# Reading a minibinder interface, side chain by side chain

The starting design is a 94-residue minibinder that lays two helices against a VWA domain-containing protein from Bacillota.

Target: MGKQTSDYTFKNNFIIKNMTKSKKNKLNDYYTPDSIFYDKDNEIILEHSSTGDRKVHIGELTQFIEYAINSPNDKKKSLIIFLDGSSKHAPKVEKEHDRLKKYIDDLFIYLNLKYINFIGIVKYSKELNNLDLEILYSKCKKVLERR

Starting design: MRDAIDEVVDEALRRLERFFLRGLLVLFSILDDALEAAGVSDDDRDRLSLDAMRIFRDEIFARPGRPADFSGVENPILRRAMEAAYDRVRREEN

Predicted complex (target, then binder):
């Protein structure tokens, strides 16, 4: 049995080095991600999840894309999904990566994604905390990368 | 000169994209629950849900401004989920 971080602990303690944590997480009537970080050029949305429920992850991806298409600012947008579970039913990074990549590469082919810089998924661990953004990206399986 | 027309077209495209993304959320939620209730395996639910979402996408983007028509969808679980999703989002957009 492995260790699992609560959503509350993730929301309060996870940081990205040299980025500002947003005080407000509600982006619109339909989308309130777990945490948001930004600097001059980037807006990074973080989602912490202990489920393999496809409804949750497709929902997060779809809400993120809608936000990015309609965003009130010119920052490049990124989504990082952290999977955190210790049971045999806990989400698998490879399966969720493959599902979300198929959505990006096939289902969403008609969408204008020019403001989306990165979409990645990674197994949560405490070693991911307080990394530089580019190093954090390098730890993810990439669903979309436009850098 | 043509800048106003370009802005109208761009806004129409963004509204279509929002409509599609909102419809997908509703469609997937209804469909995954209905397929699970019908005893469809996890792998088959993935395949059927993606197929349904592709059909939904294609119908919405094929003829902008025309009402979607899902009557050609053979599987009634998929067809009804598409119709429900489309109708709900259409009501919410107004």
């Amino acid at each position: 049995m492995g260790k699992q971080t609560s959503d509350y602990t993730f929301k309060n303690n996870f940081i990205i080095k040299n980025m500002t944590k947003s005080k407000k997480n509600k982006l619109n009537d339909y989308y309130t991600p777990d945490s948001i970080f930004y600097d001059k050029d980037n807006e990074i949305i973080l989602e912490h999840s202990s489920t393999g429920d496809r409804k949750v992850h497709i929902g997060e991806l779809t809400q993120f894309i809608e936000y990015a298409i309609n965003s009130p600012n010119d920052k490049k947008k990124s989504l990082i999904i952290f999977l955190d579970g210790s049971s045999k039913h806990a989400p698998k990074v490879e399966k969720e990566h493959d599902r979300l990549k198929k959505y990006i590469d096939d289902l969403f082919i008609y969408l204008n994604l020019k403001y989306i810089n990165f979409i990645g998924i990674v197994k949560y661990s405490k070693e991911l905390n307080n990394l530089d953004l580019e190093i954090l990206y390098s730890k993810c399986k990439k669903v979309l990368e436009r850098r | 000169m043509r800048d106003a027309i370009d802005e109208v077209v761009d806004e129409a495209l963004r509204r279509l994209e929002r409509f599609f993304l909102r419809g997908l959320l509703v469609l997937f939620s209804i469909l995954d629950d209905a397929l699970e209730a019908a005893g469809v395996s996890d792998d088959d639910r993935d395949r059927l849900s993606l197929d349904a979402m592709r059909i939904f996408r294609d119908e919405i983007f094929a003829r902008p401004g025309r009402p979607a028509d899902f009557s050609g969808v053979e599987n009634p679980i998929l067809r009804r989920a598409m119709e429900a999703a489309y109708d709900r989002v259409r009501r919410e957009e107004n």

The binder's first helix runs along the target from R54 to N70 and reaches the loop around F108 and L111. Its second helix meets target R54, the stretch from K95 to L107, and Y110. All structures and outcomes here are computed, with each verdict on binding drawn from a predicted score rather than a measurement.

Each variant is compared with the working design, the best so far. Replacements always name binder residues.

## D46→L and R54→S

On the second helix, binder D46 forms salt bridges with target R54 and R99, while binder R54 pairs with target D106. What happens without these charges?

Prediction: The variant scores below the working design. L46 rests against target R99, S54 only grazes target L107, and binder R57 also loses its bridge to D106. Lost charge pairing is a plausible cause, though the replacements cannot be judged separately.

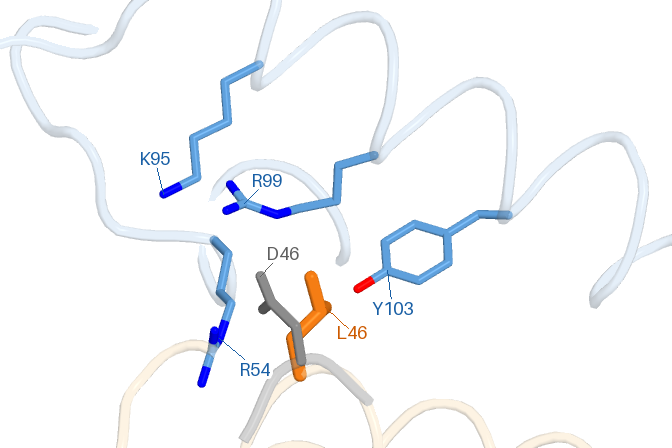
D46→L near target R54, K95, R99 and Y103, with the old side chain gray, the new one orange and target residues blue. The close-ups each come from a single predicted structure, whose polar contacts are dashed; the description keeps to bonds found in a majority of the models.

## R54→D

Suppose only binder R54, the partner of target D106, changes. How does an acid fare there?

Prediction: A weaker binder is expected. D54 makes little contact with target D106 or L107, and binder R57's salt bridge disappears again. A short, negative side chain probably suits this acidic neighborhood poorly.

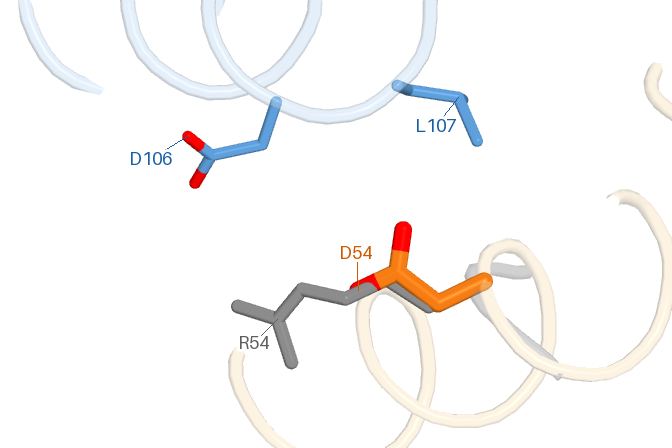
R54→D beside target D106 and L107.

## F20→N and R45→E

Binder F20, on the first helix, packs against target L107, F108 and L111. Binder R45, on the second, sits near the like-charged target R54. What comes of a polar replacement and a charge reversal together?

Prediction: This pair scores below the working design. E45 gains a salt bridge to target R54, but N20 finds no lasting contact. The lost hydrophobic packing may outweigh the new bridge.

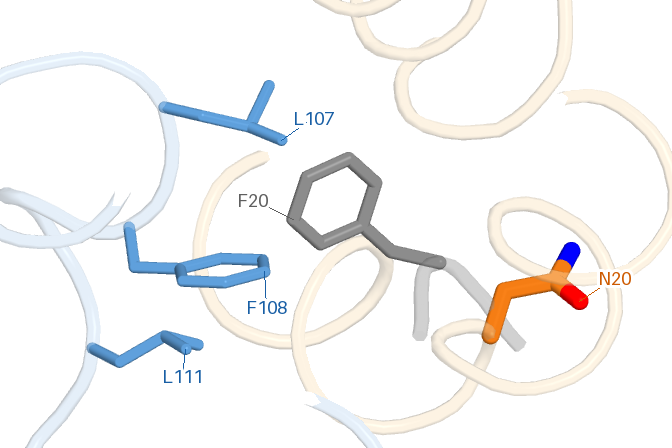
F20→N with target L107, F108 and L111.

## L21→W

Binder L21 nestles among target T62, I65, E66, F108 and L111. How does a larger hydrophobic side chain do?

Prediction: It is expected to be a much weaker binder. W21 reaches target I69 and L107 but loses F108, as does binder F20. Binder E17 also loses its hydrogen bond to the backbone of target N112. The bulky ring seems to disturb the surrounding fit.

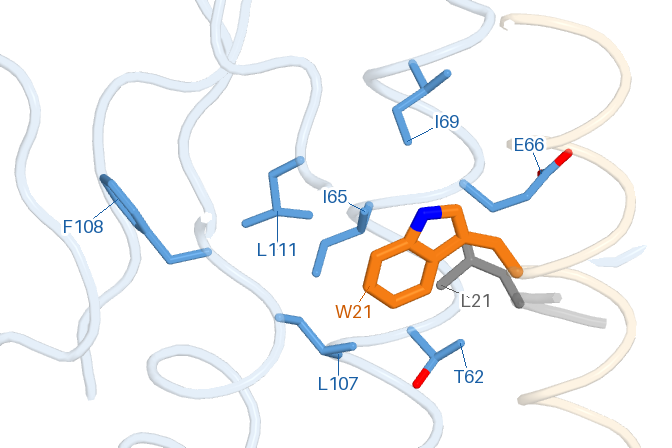
L21→W among target T62, I65, E66, I69, L107, F108 and L111.

## L21→E

Binder L21 touches both polar and nonpolar target residues. Can glutamate take its place?

Prediction: The variant scores far below the working design, and the binder cannot be placed with confidence. Burying a charge near target I65, F108 and L111 is probably costly, and target E66 could repel it.

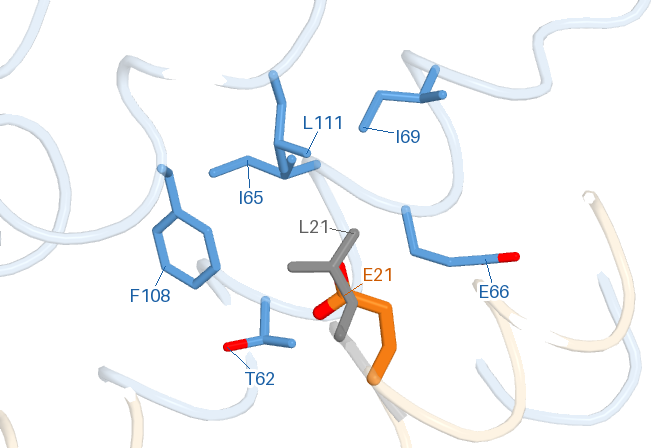
L21→E with target T62, I65, E66, F108 and L111.

## L21→K

One of binder L21's neighbors is the acidic target E66. What about a positive charge?

Prediction: A much weaker binder is expected, again with no reliable placement. Since both charges fare badly, the site appears to need a nonpolar occupant.

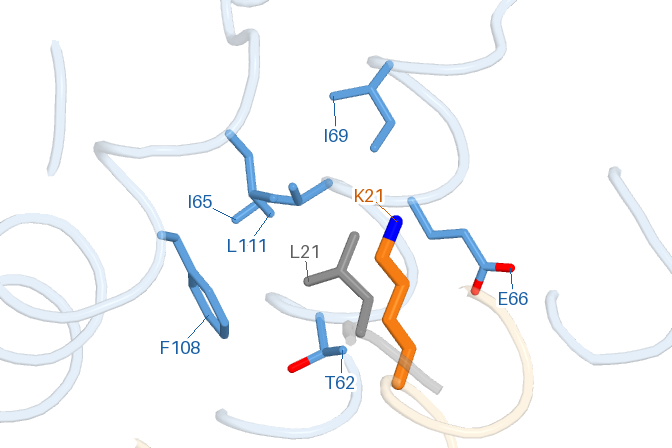
L21→K with target T62, I65, E66, F108 and L111.

## L25→F

One helical turn along, binder L25 lies against target G59 and T62. What does an aromatic ring do here?

Prediction: The variant scores above the working design and takes its place. F25 keeps G59 and gives up T62, while binder D43 gains a salt bridge to target K95. Glycine has no side chain, so it may leave room for a ring to lie against the target helix.

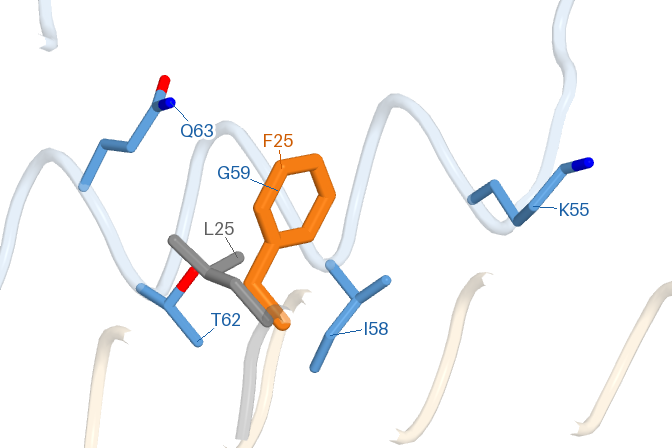
L25→F near target K55, I58, G59, T62 and Q63.

## D46→E

Binder D46 bridges to target R54 and R99. Does it matter if the acid is one carbon longer?

Prediction: The two designs score about level, so D46 stays. E46 holds only R99, and binder D42 and D43 lose their bridges to target K95. The exact pairing in this basic patch seems to have some latitude.

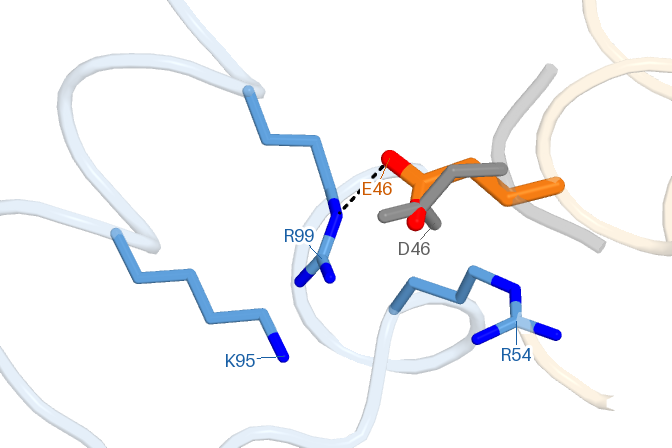
D46→E near target R54, K95 and R99.

## L21→I and L50→I

Binder L21 sits between target I65 and F108, and binder L50, on the second helix, touches target K102 and Y103. Is isoleucine interchangeable with leucine?

Prediction: The variant falls far below the working design. I50 keeps the same partners, but I21 loses target T62 and binder F20 loses target F108. Branching near the backbone may spoil the fit at 21, although position 50 could contribute too.

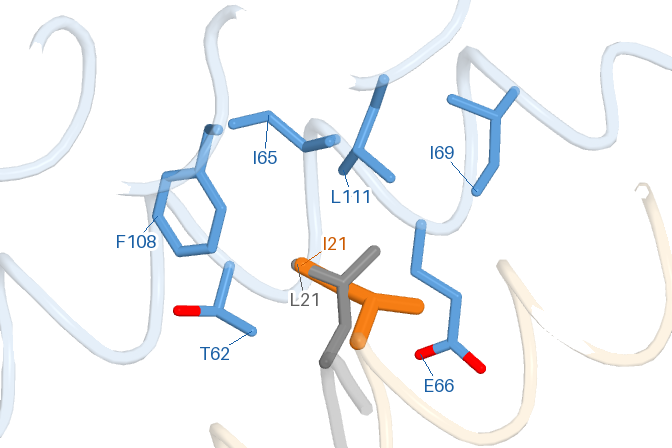
L21→I among target T62, I65, E66, F108 and L111.

## L50→F and M53→I

Binder L50 contacts target K102 and Y103, and nearby binder M53 contacts Y103 and L107. How do a ring and a branched chain serve this surface?

Prediction: The variant is expected to be a stronger binder, and both replacements join F25 in the working design. F50 extends to target D106 and L107, while I53 keeps methionine's partners. Broader packing may explain the gain, which comes even as binder R54 trades its bridge to D106 for contact with L107. Neither replacement can take sole credit.

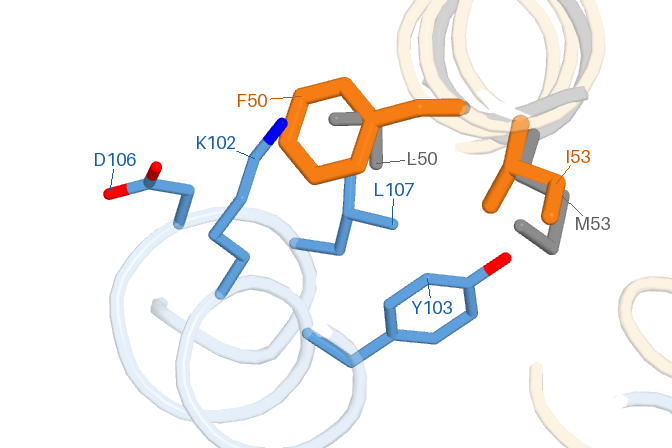
L50→F and M53→I against target K102, Y103, D106 and L107.

## E17→V and L21→M

On the first helix, binder E17 touches target I69 and L111 and hydrogen-bonds to the N112 backbone. Binder L21 reaches target F108 and L111. What if both positions take new nonpolar residues?

Prediction: A much weaker binder is expected. V17 keeps the packing but cannot make the hydrogen bond, and M21 loses F108 and L111. Together they probably loosen the hold on the target loop.

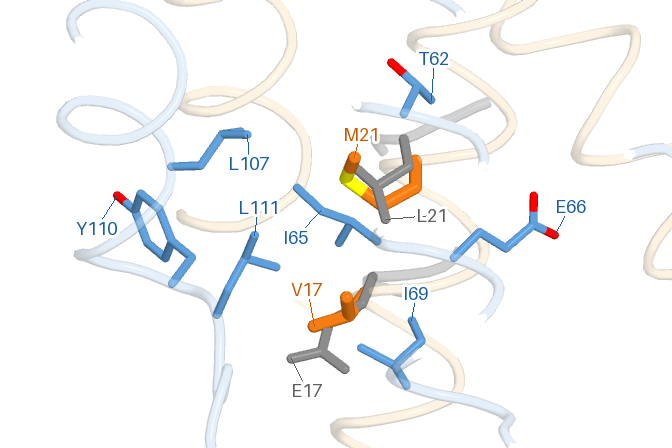
E17→V and L21→M near target I65, I69, L107, Y110 and L111.

## F61→M

Binder F61, late in the second helix, rests on target Y110. Can a flexible hydrophobic chain do the same job?

Prediction: This variant scores below the working design. M61 has no persistent partner, and binder R57 loses contact with target I109. A flat ring likely fits the tyrosine better.

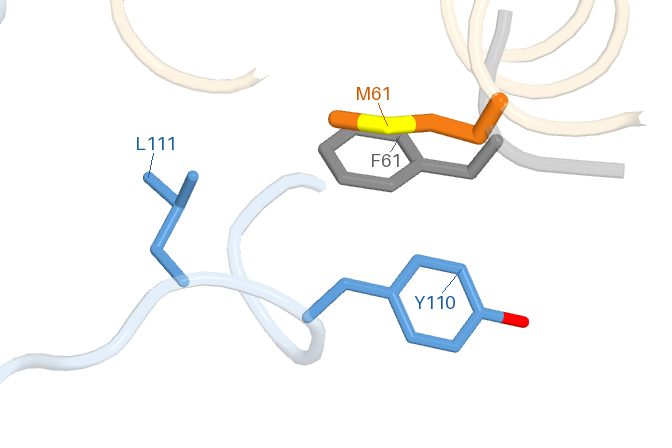
F61→M beside target Y110 and L111.

## F25→G and F50→L

Binder F25 now covers target K55 and G59, while binder F50 spans target K102, Y103, D106 and L107. What follows when both rings go?

Prediction: The score drops far below that of the working design. G25 only brushes target T62, and L50 retreats to K102 and Y103. Lost packing is the likely cause, and glycine may also destabilize the binder's helix.

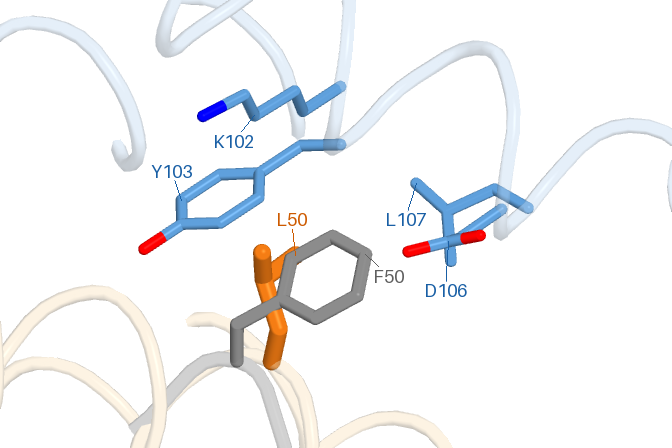
F50→L with target K102, Y103, D106 and L107.

## F61→H

Binder F61 meets target Y110 with a nonpolar ring. How does a polar ring compare?

Prediction: It is expected to be a weaker binder. H61 both packs against Y110 and hydrogen-bonds to it, but binder E17 loses its bond to target N112 and binder R57 loses target I109. The new bond may not repay the loss of a larger, more hydrophobic face.

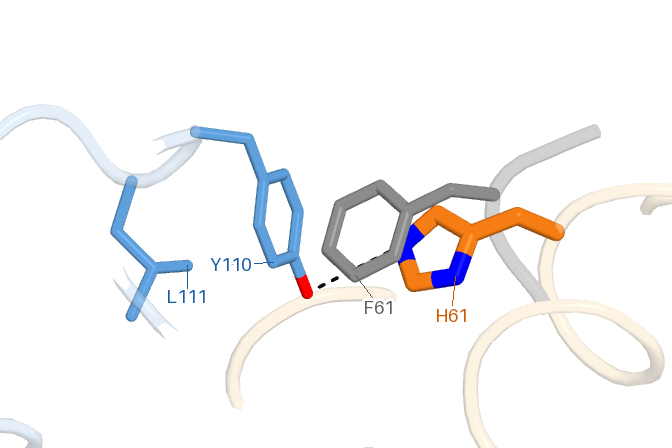
F61→H beside target Y110 and L111.

## F25→L and F61→R

Binder F25 lies over target K55 and G59, and binder F61 against target Y110. What do the original leucine and a new arginine offer?

Prediction: The combination scores below the working design. L25 touches target G59, T62 and Q63, and R61 still meets Y110. The contacts alone do not explain the drop, but it agrees with earlier preferences for phenylalanine at each position.

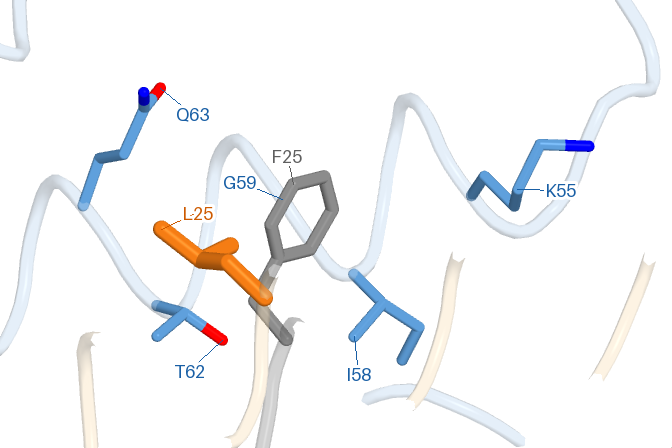
F25→L near target K55, G59, T62 and Q63.

## R22→Q and D42→E

Binder R22, on the first helix, touches target Y30 and forms a salt bridge with E66. Binder D42, on the second, bridges to target R54 and K95. Will related polar residues serve?

Prediction: A weaker binder is expected. Q22 keeps only a hydrogen bond to E66, and E42 barely reaches target G52 and R54. Losing the original bridges may be responsible, although others form with target K55.

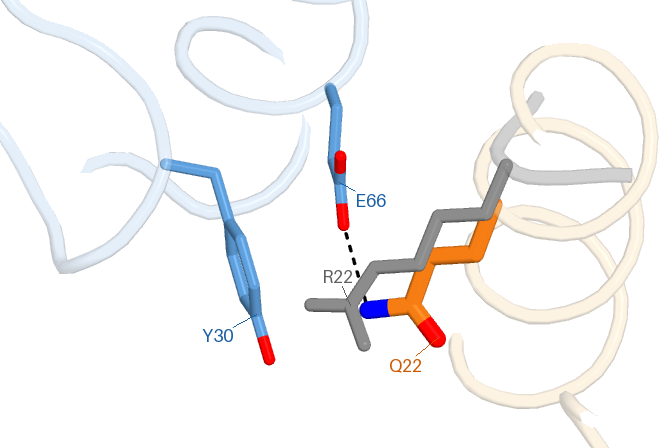
R22→Q with target Y30 and E66.

## R22→L and I53→L

Binder R22 contacts target Y30 and E66, and binder I53 contacts target Y103 and L107. How does leucine fare at both?

Prediction: The variant scores far below the working design. L53 keeps the same partners, whereas L22 only skims target T62 and E66. Leaving E66 without its arginine partner is a likely cause, though an effect of L53 cannot be excluded.

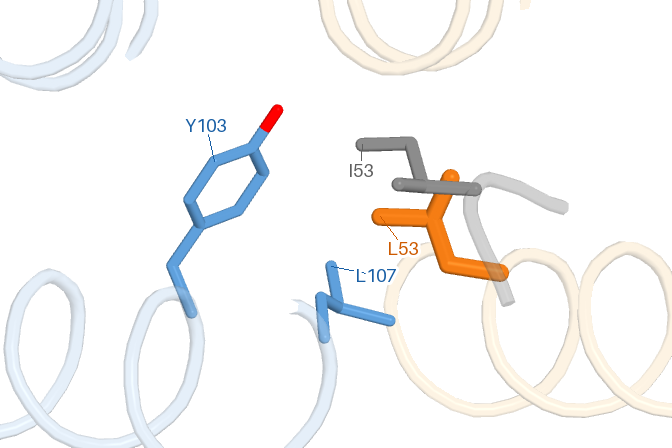
I53→L against target Y103 and L107.

## What this target wants from a binder

The best design carries L25→F, L50→F and M53→I. It scores far above the starting design, and its interface is predicted with confidence.

Final design: MRDAIDEVVDEALRRLERFFLRGLFVLFSILDDALEAAGVSDDDRDRLSFDAIRIFRDEIFARPGRPADFSGVENPILRRAMEAAYDRVRREEN

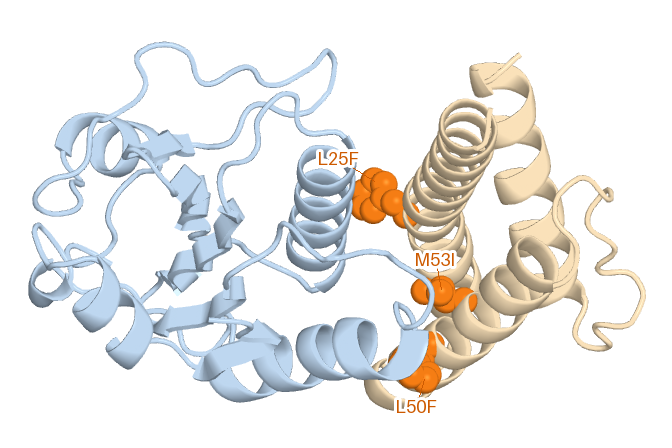
The final complex, with the target pale blue, the binder pale orange and side chains that differ from the start as orange spheres.

The predictions favor a closely fitted hydrophobic center. On the first helix, that means leucine at binder position 21, between target I65, F108 and L111, with F20 alongside and phenylalanine at 25 over target G59. On the second, it means the F50 and I53 pair against target Y103 and L107, and phenylalanine at 61 against target Y110.

Around this center, they favor keeping binder R22 opposite target E66, acids at binder 42 and 46 facing the target's basic patch, and binder R54 near target D106 and L107. Binder E17 and R57 supply hydrogen bonds to the target backbone. Much of the evidence for these polar positions comes from paired replacements, so it is less certain.

Above all, the predictions argue against charge or extra bulk at binder 21, where even variants with isoleucine or methionine do badly. They also disfavor an acid at binder 54 and giving up the phenylalanines, even when a new hydrogen bond or salt bridge appears in exchange.